Student: A tryptophan stands out among the charged and aliphatic residues of this helical site. It belongs to our target, the flagellar protein FliT from Gammaproteobacteria, and the binder is a nanobody, numbered sequentially along its chain.

Target: MNASTGWEPQIKQFRLLSMEMLELAQAGEWETVTEWEVKRRVLLDELFQAPLPVEFAPLLKDAVEITLANDAQVQELARTEMNKLSDKLRALRQGRRALSAYHDS

Starting nanobody: QVKLEESGGGLVQAGGSLRLSCAASGSISDIHAMGWFRQAPGKEREFVADILRRSGSTYYADSVKGRFTIYRDNYKNTVYLQMNSLKPEDTAVYYCNAWIFREVQQYWGQGTQVTVSS

Tutor: That is the target's W36. Every structure and binding effect we discuss is predicted, not measured. Each trial swaps nanobody residues in the best design so far, the template, and is compared with it.

Student: What happens with A33I in CDR1 and W99Y in CDR3?

Tutor: The modelled interaction gets much weaker. In the template, A33 rests on the target's L16, and W99 covers its K12, Q13 and L16. The variant has no reliable pose. Isoleucine may crowd L16, but the swaps can't be judged separately.

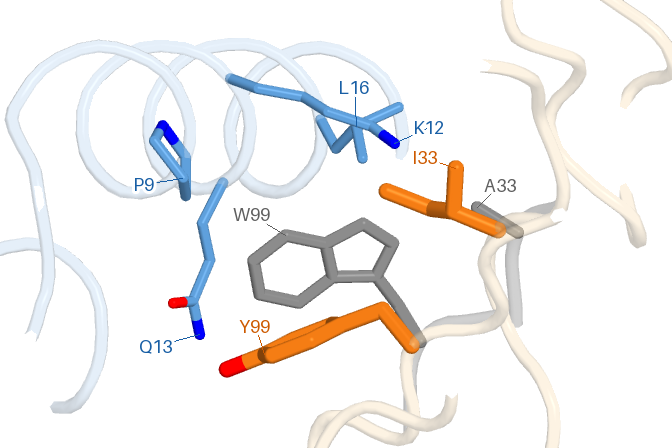
W99Y and A33I laid onto the template's pose near the target's K12, Q13 and L16, with old side chains gray, new ones orange and target residues blue. Only one of the repeated predictions is pictured each time, with dashes for its possible hydrogen bonds; the description keeps to bonds found in a majority of the models.

Student: And H32N alone, in CDR1?

Tutor: It is predicted to weaken binding. Histidine lies against the target's W36, whereas asparagine only grazes W36 and E20. New contacts from the binder's L52 and R54 apparently don't make up for the lost ring packing.

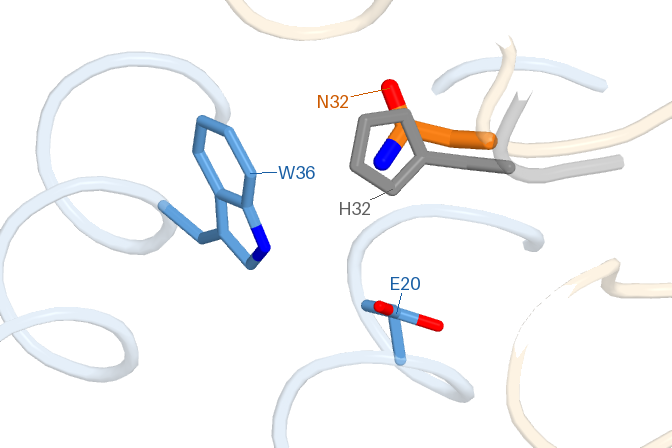
H32N beside the target's E20 and W36.

Student: How about H32T with F101W and R102K in CDR3?

Tutor: Predicted binding weakens sharply, and the pose becomes uncertain. All three original residues touch the target's W36. F101 also meets its L16, L17 and E20, while R102 forms a salt bridge with E35 and a backbone hydrogen bond to K39. Reshaping that whole cluster may be too disruptive.

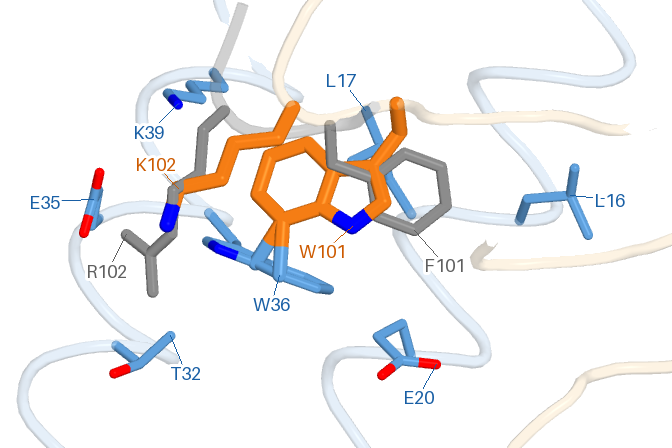
F101W and R102K among the target's L16, L17, E35, W36 and K39.

Student: What if R102K comes with S55L and Y59N in CDR2?

Tutor: The modelled interaction is far weaker, with no dependable placement. In the template, S55 touches the target's E23, and Y59 packs against its R15 and I66 while hydrogen-bonding to its D62. Asparagine lacks tyrosine's reach, though any of the swaps could contribute.

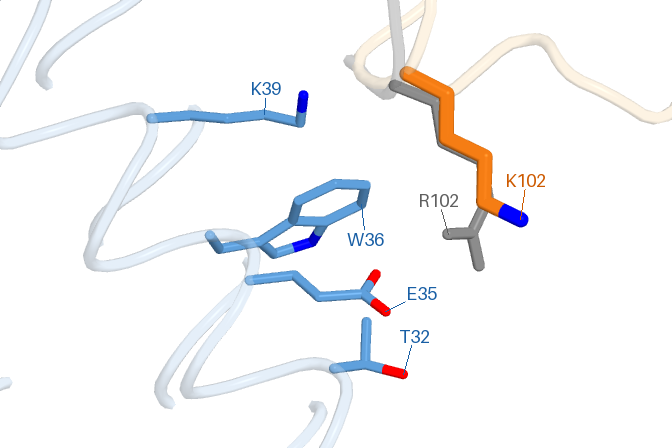
R102K laid onto the template's pose near the target's E35, W36 and K39.

Student: What about R54S in CDR2 with F101L?

Tutor: Predicted binding is about the same, so the template stays. R54 only brushes the target, while serine hydrogen-bonds to its E20. Leucine keeps phenylalanine's packing against L16, E20 and W36, loses L17 and adds a backbone hydrogen bond to Q13. An aromatic ring seems dispensable here, at least in this pairing.

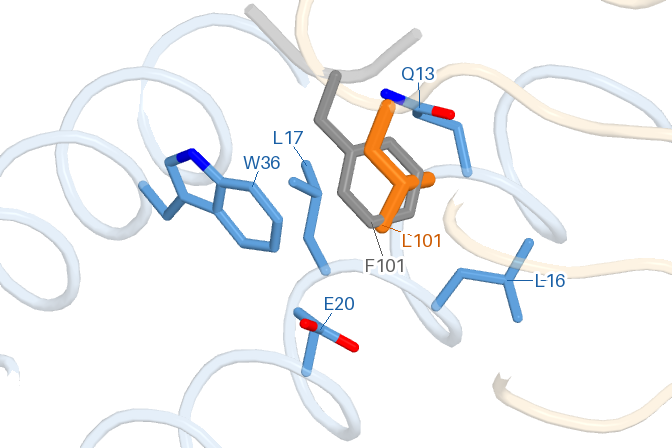
F101L among the target's Q13, L16, L17, E20 and W36.

Student: And Y59R with W99Y?

Tutor: Together they are predicted to weaken binding greatly, leaving no trustworthy pose. Arginine could pair with the target's D62, but would also put positive charge near its R15. Tyrosine meanwhile offers the target's L16 less surface than tryptophan does.

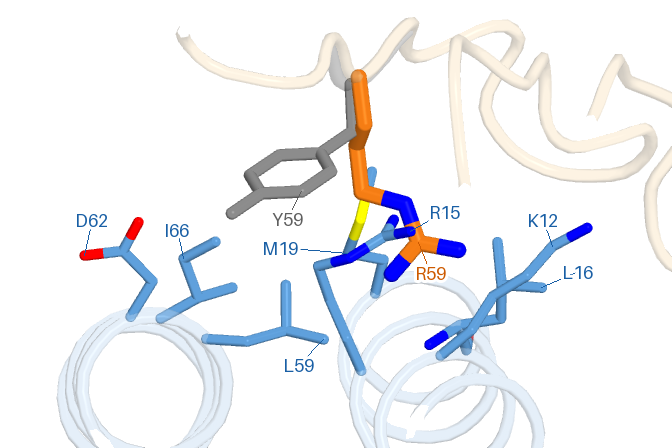
Y59R laid onto the template's pose near the target's R15, D62 and I66.

Student: What do Y59G and the CDR3 swap V104P do?

Tutor: The modelled interaction gets much weaker, and the placement is unresolved. Glycine removes the side chain spanning the target's R15, D62 and I66. Proline replaces a valine that touches its K39, and may constrain the loop.

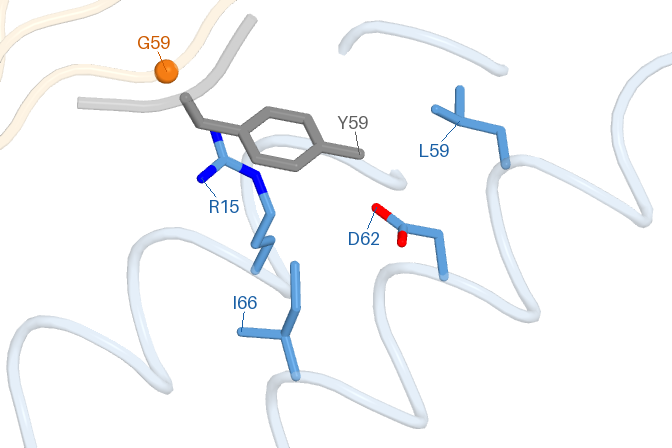
Y59G beside the target's R15, D62 and I66.

Student: And Y59A by itself?

Tutor: That alone is predicted to weaken binding severely, again without a reliable pose. Alanine has neither the ring for the target's R15 and I66 nor the hydroxyl for its D62. I infer that this tyrosine is an anchor, which fits every replacement tried there.

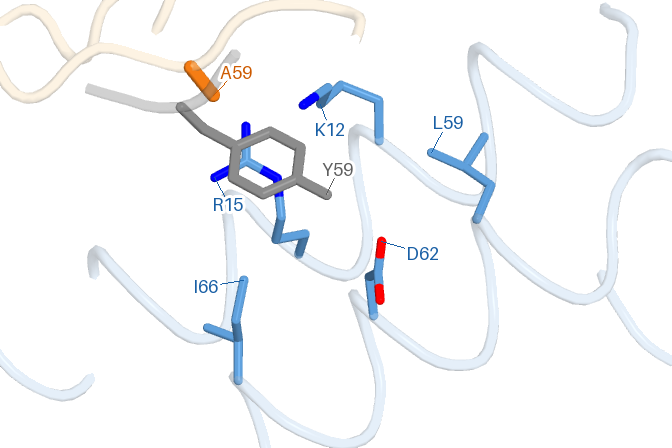
Y59A beside the target's R15, D62 and I66.

Student: How does H32K fare?

Tutor: The modelled interaction gets weaker. Lysine only skims the target's W36 and E20, forming no salt bridge, and the binder's R102 loses its W36 packing too. As with asparagine, giving up the ring seems to carry a cost.

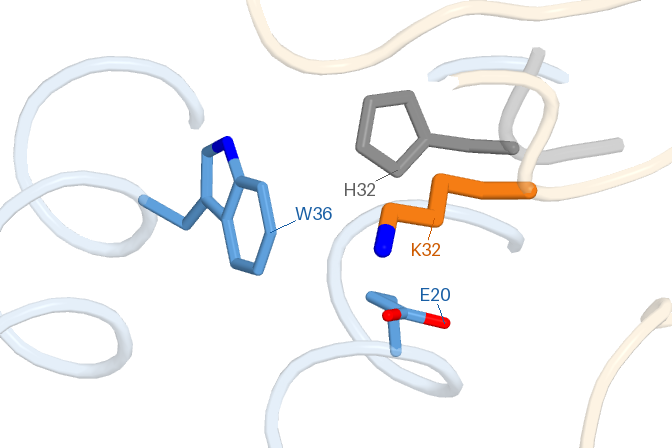
H32K near the target's E20 and W36.

Student: What about H32N with W99M and Q105K, both in CDR3?

Tutor: This combination is predicted to strengthen binding and becomes the template. Methionine keeps tryptophan's contacts with the target's Q13 and L16, and its flexibility may let the neighbours settle: the binder's L52 gains L16 and E20, although R102 loses its E35 salt bridge. N32 barely reaches the target, and K105 just grazes it where Q105 had no steady contact. Since H32N alone weakens predicted binding, the gain presumably depends on one or both companions.

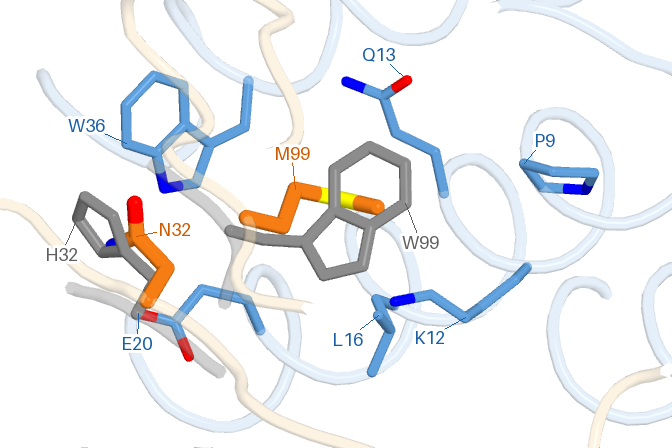
W99M and H32N near the target's Q13, L16, E20 and W36.

Student: What of N32F, with S57F in CDR2 and N97Y in CDR3?

Tutor: The modelled interaction is essentially unchanged, and none is kept. F32 packs against the target's L16, E20 and W36, and F57 against M19, where their predecessors hardly touched. Y97 retains asparagine's hydrogen bond to K12 and adds packing. But the binder's D50 and L52 lose contacts, perhaps offsetting the gains.

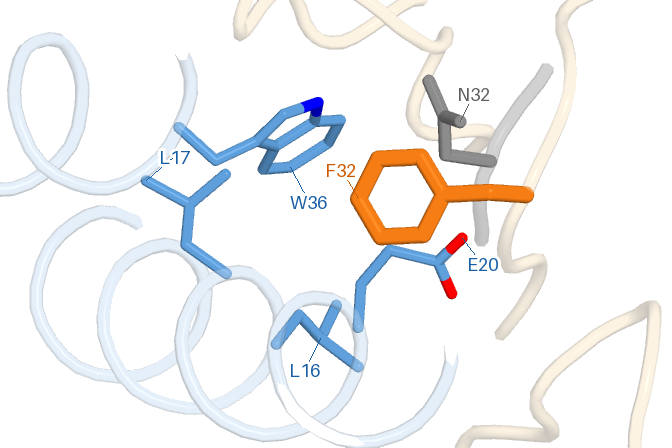
N32F beside the target's L16, E20 and W36.

Student: And L52Y and S55N in CDR2, with F101G?

Tutor: Predicted binding is far weaker, and no clear pose emerges. L52 sits against the target's L16, M19 and E20, and S55 against E23, so larger side chains may not fit. Glycine also strips away F101's packing on the hydrophobic patch of L16, L17 and W36.

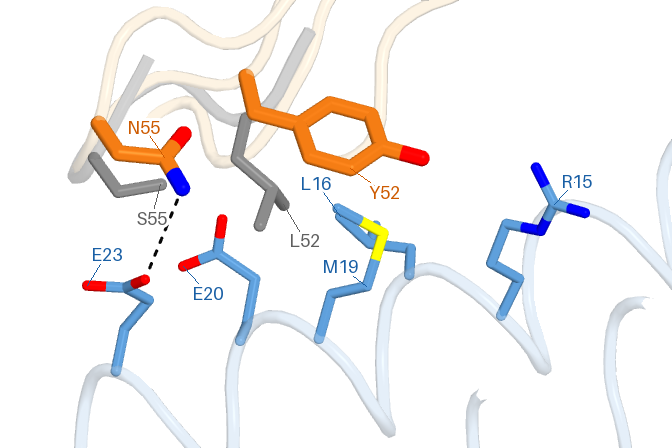
L52Y and S55N near the target's L16, M19, E20 and E23.

Student: What about S55G alone?

Tutor: The modelled interaction gets stronger, giving a new template. Serine merely rests against the target's E23. With glycine, the binder's backbone at G55, G56 and S57 hydrogen-bonds to it, though the framework's F47 loses contact with the target's E8. Glycine probably lets the loop curl around the carboxylate.

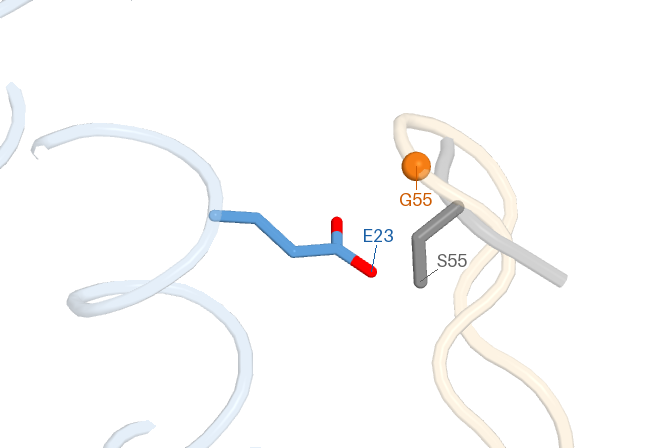
S55G beside the target's E23.

Student: How about L52R, with V104N and Q106E in CDR3?

Tutor: They are predicted to weaken binding. Arginine keeps much of leucine's packing and forms salt bridges with the target's E20 and E23. E106 trades glutamine's P9 contact for a salt bridge with K12, while N104 gives up valine's packing on Q13. The binder's G56 and S57 lose their hydrogen bonds to E23, so arginine may be competing with the loop for that glutamate.

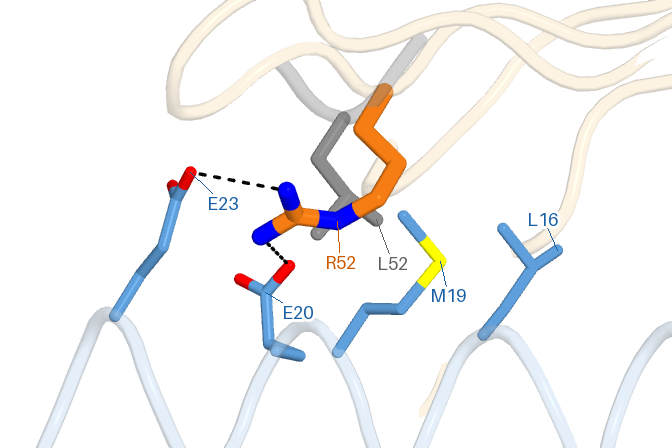
L52R among the target's L16, M19, E20 and E23.

Student: And F101L with Q106E?

Tutor: The modelled interaction gets stronger, and both swaps join the template. Leucine covers the target's L16, L17, E20 and W36 as phenylalanine did, though without the backbone hydrogen bond to Q13. E106 pairs with the target's K12, and the binder's N32 gains a hydrogen bond to E20. Adding a salt bridge while the loop still holds E23 plausibly helps, but neither swap is tested alone.

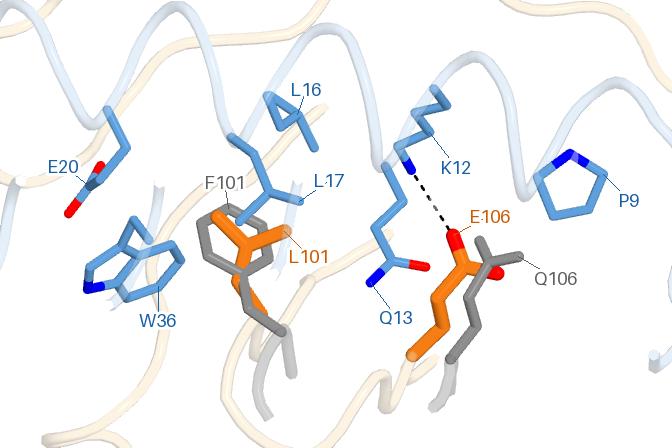
F101L and Q106E near the target's K12, L16, L17, E20 and W36.

Student: What do N32S, S57D and E106R do?

Tutor: They are predicted to weaken binding drastically, with no credible pose. In the template, N32 hydrogen-bonds to the target's E20 and S57 to its E23, while E106 pairs with K12. Serine may fall short of E20, and the other swaps put like charges beside E23 and K12.

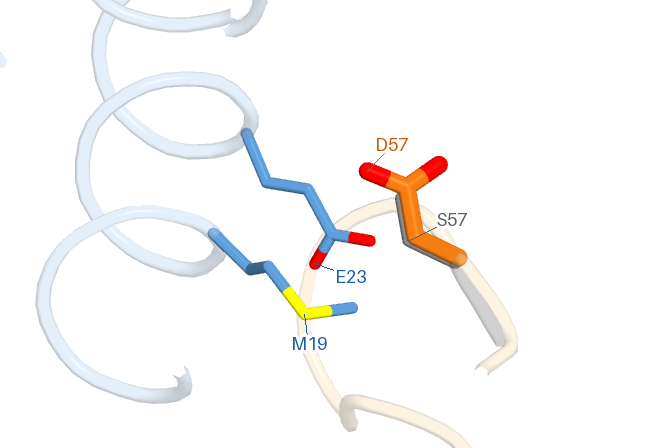
S57D laid onto the template's pose near the target's M19 and E23.

Student: Which design comes out best overall?

Tutor: The one carrying H32N, S55G, W99M, F101L, Q105K and Q106E. Its modelled interaction is far stronger than the starting design's, and its interface is confidently predicted.

Final nanobody: QVKLEESGGGLVQAGGSLRLSCAASGSISDINAMGWFRQAPGKEREFVADILRRGGSTYYADSVKGRFTIYRDNYKNTVYLQMNSLKPEDTAVYYCNAMILREVKEYWGQGTQVTVSS

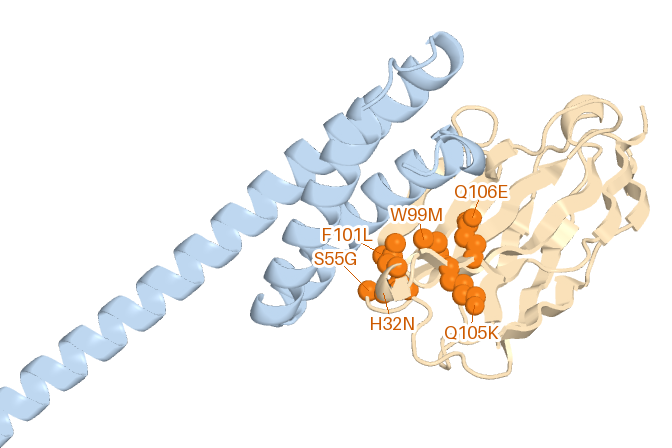
The whole final complex, with the target pale blue, the binder pale orange and side chains that differ from the start as orange spheres.

Student: So what does this target want from a binder?

Tutor: The predictions favor tyrosine at binder position 59, against the target's R15, D62 and I66, and glycine at 55, so the loop backbone and S57 can hydrogen-bond to E23. Those have the clearest single-swap support. The best design covers the target's hydrophobic L16, L17, M19 and W36 with modest nonpolar side chains: A33, L52, M99 and L101. Around them, the binder's D50, E106 and R102 complement the target's R15, K12 and E35 respectively, while N97 hydrogen-bonds to K12 and N32 to E20.

The predictions disfavor replacing Y59, or swapping H32 for asparagine or lysine on its own. With less certainty, since those swaps come in groups, they also disfavor bulkier residues at 52 and 55, glycine at 101, and like charges facing the target's E23 or K12.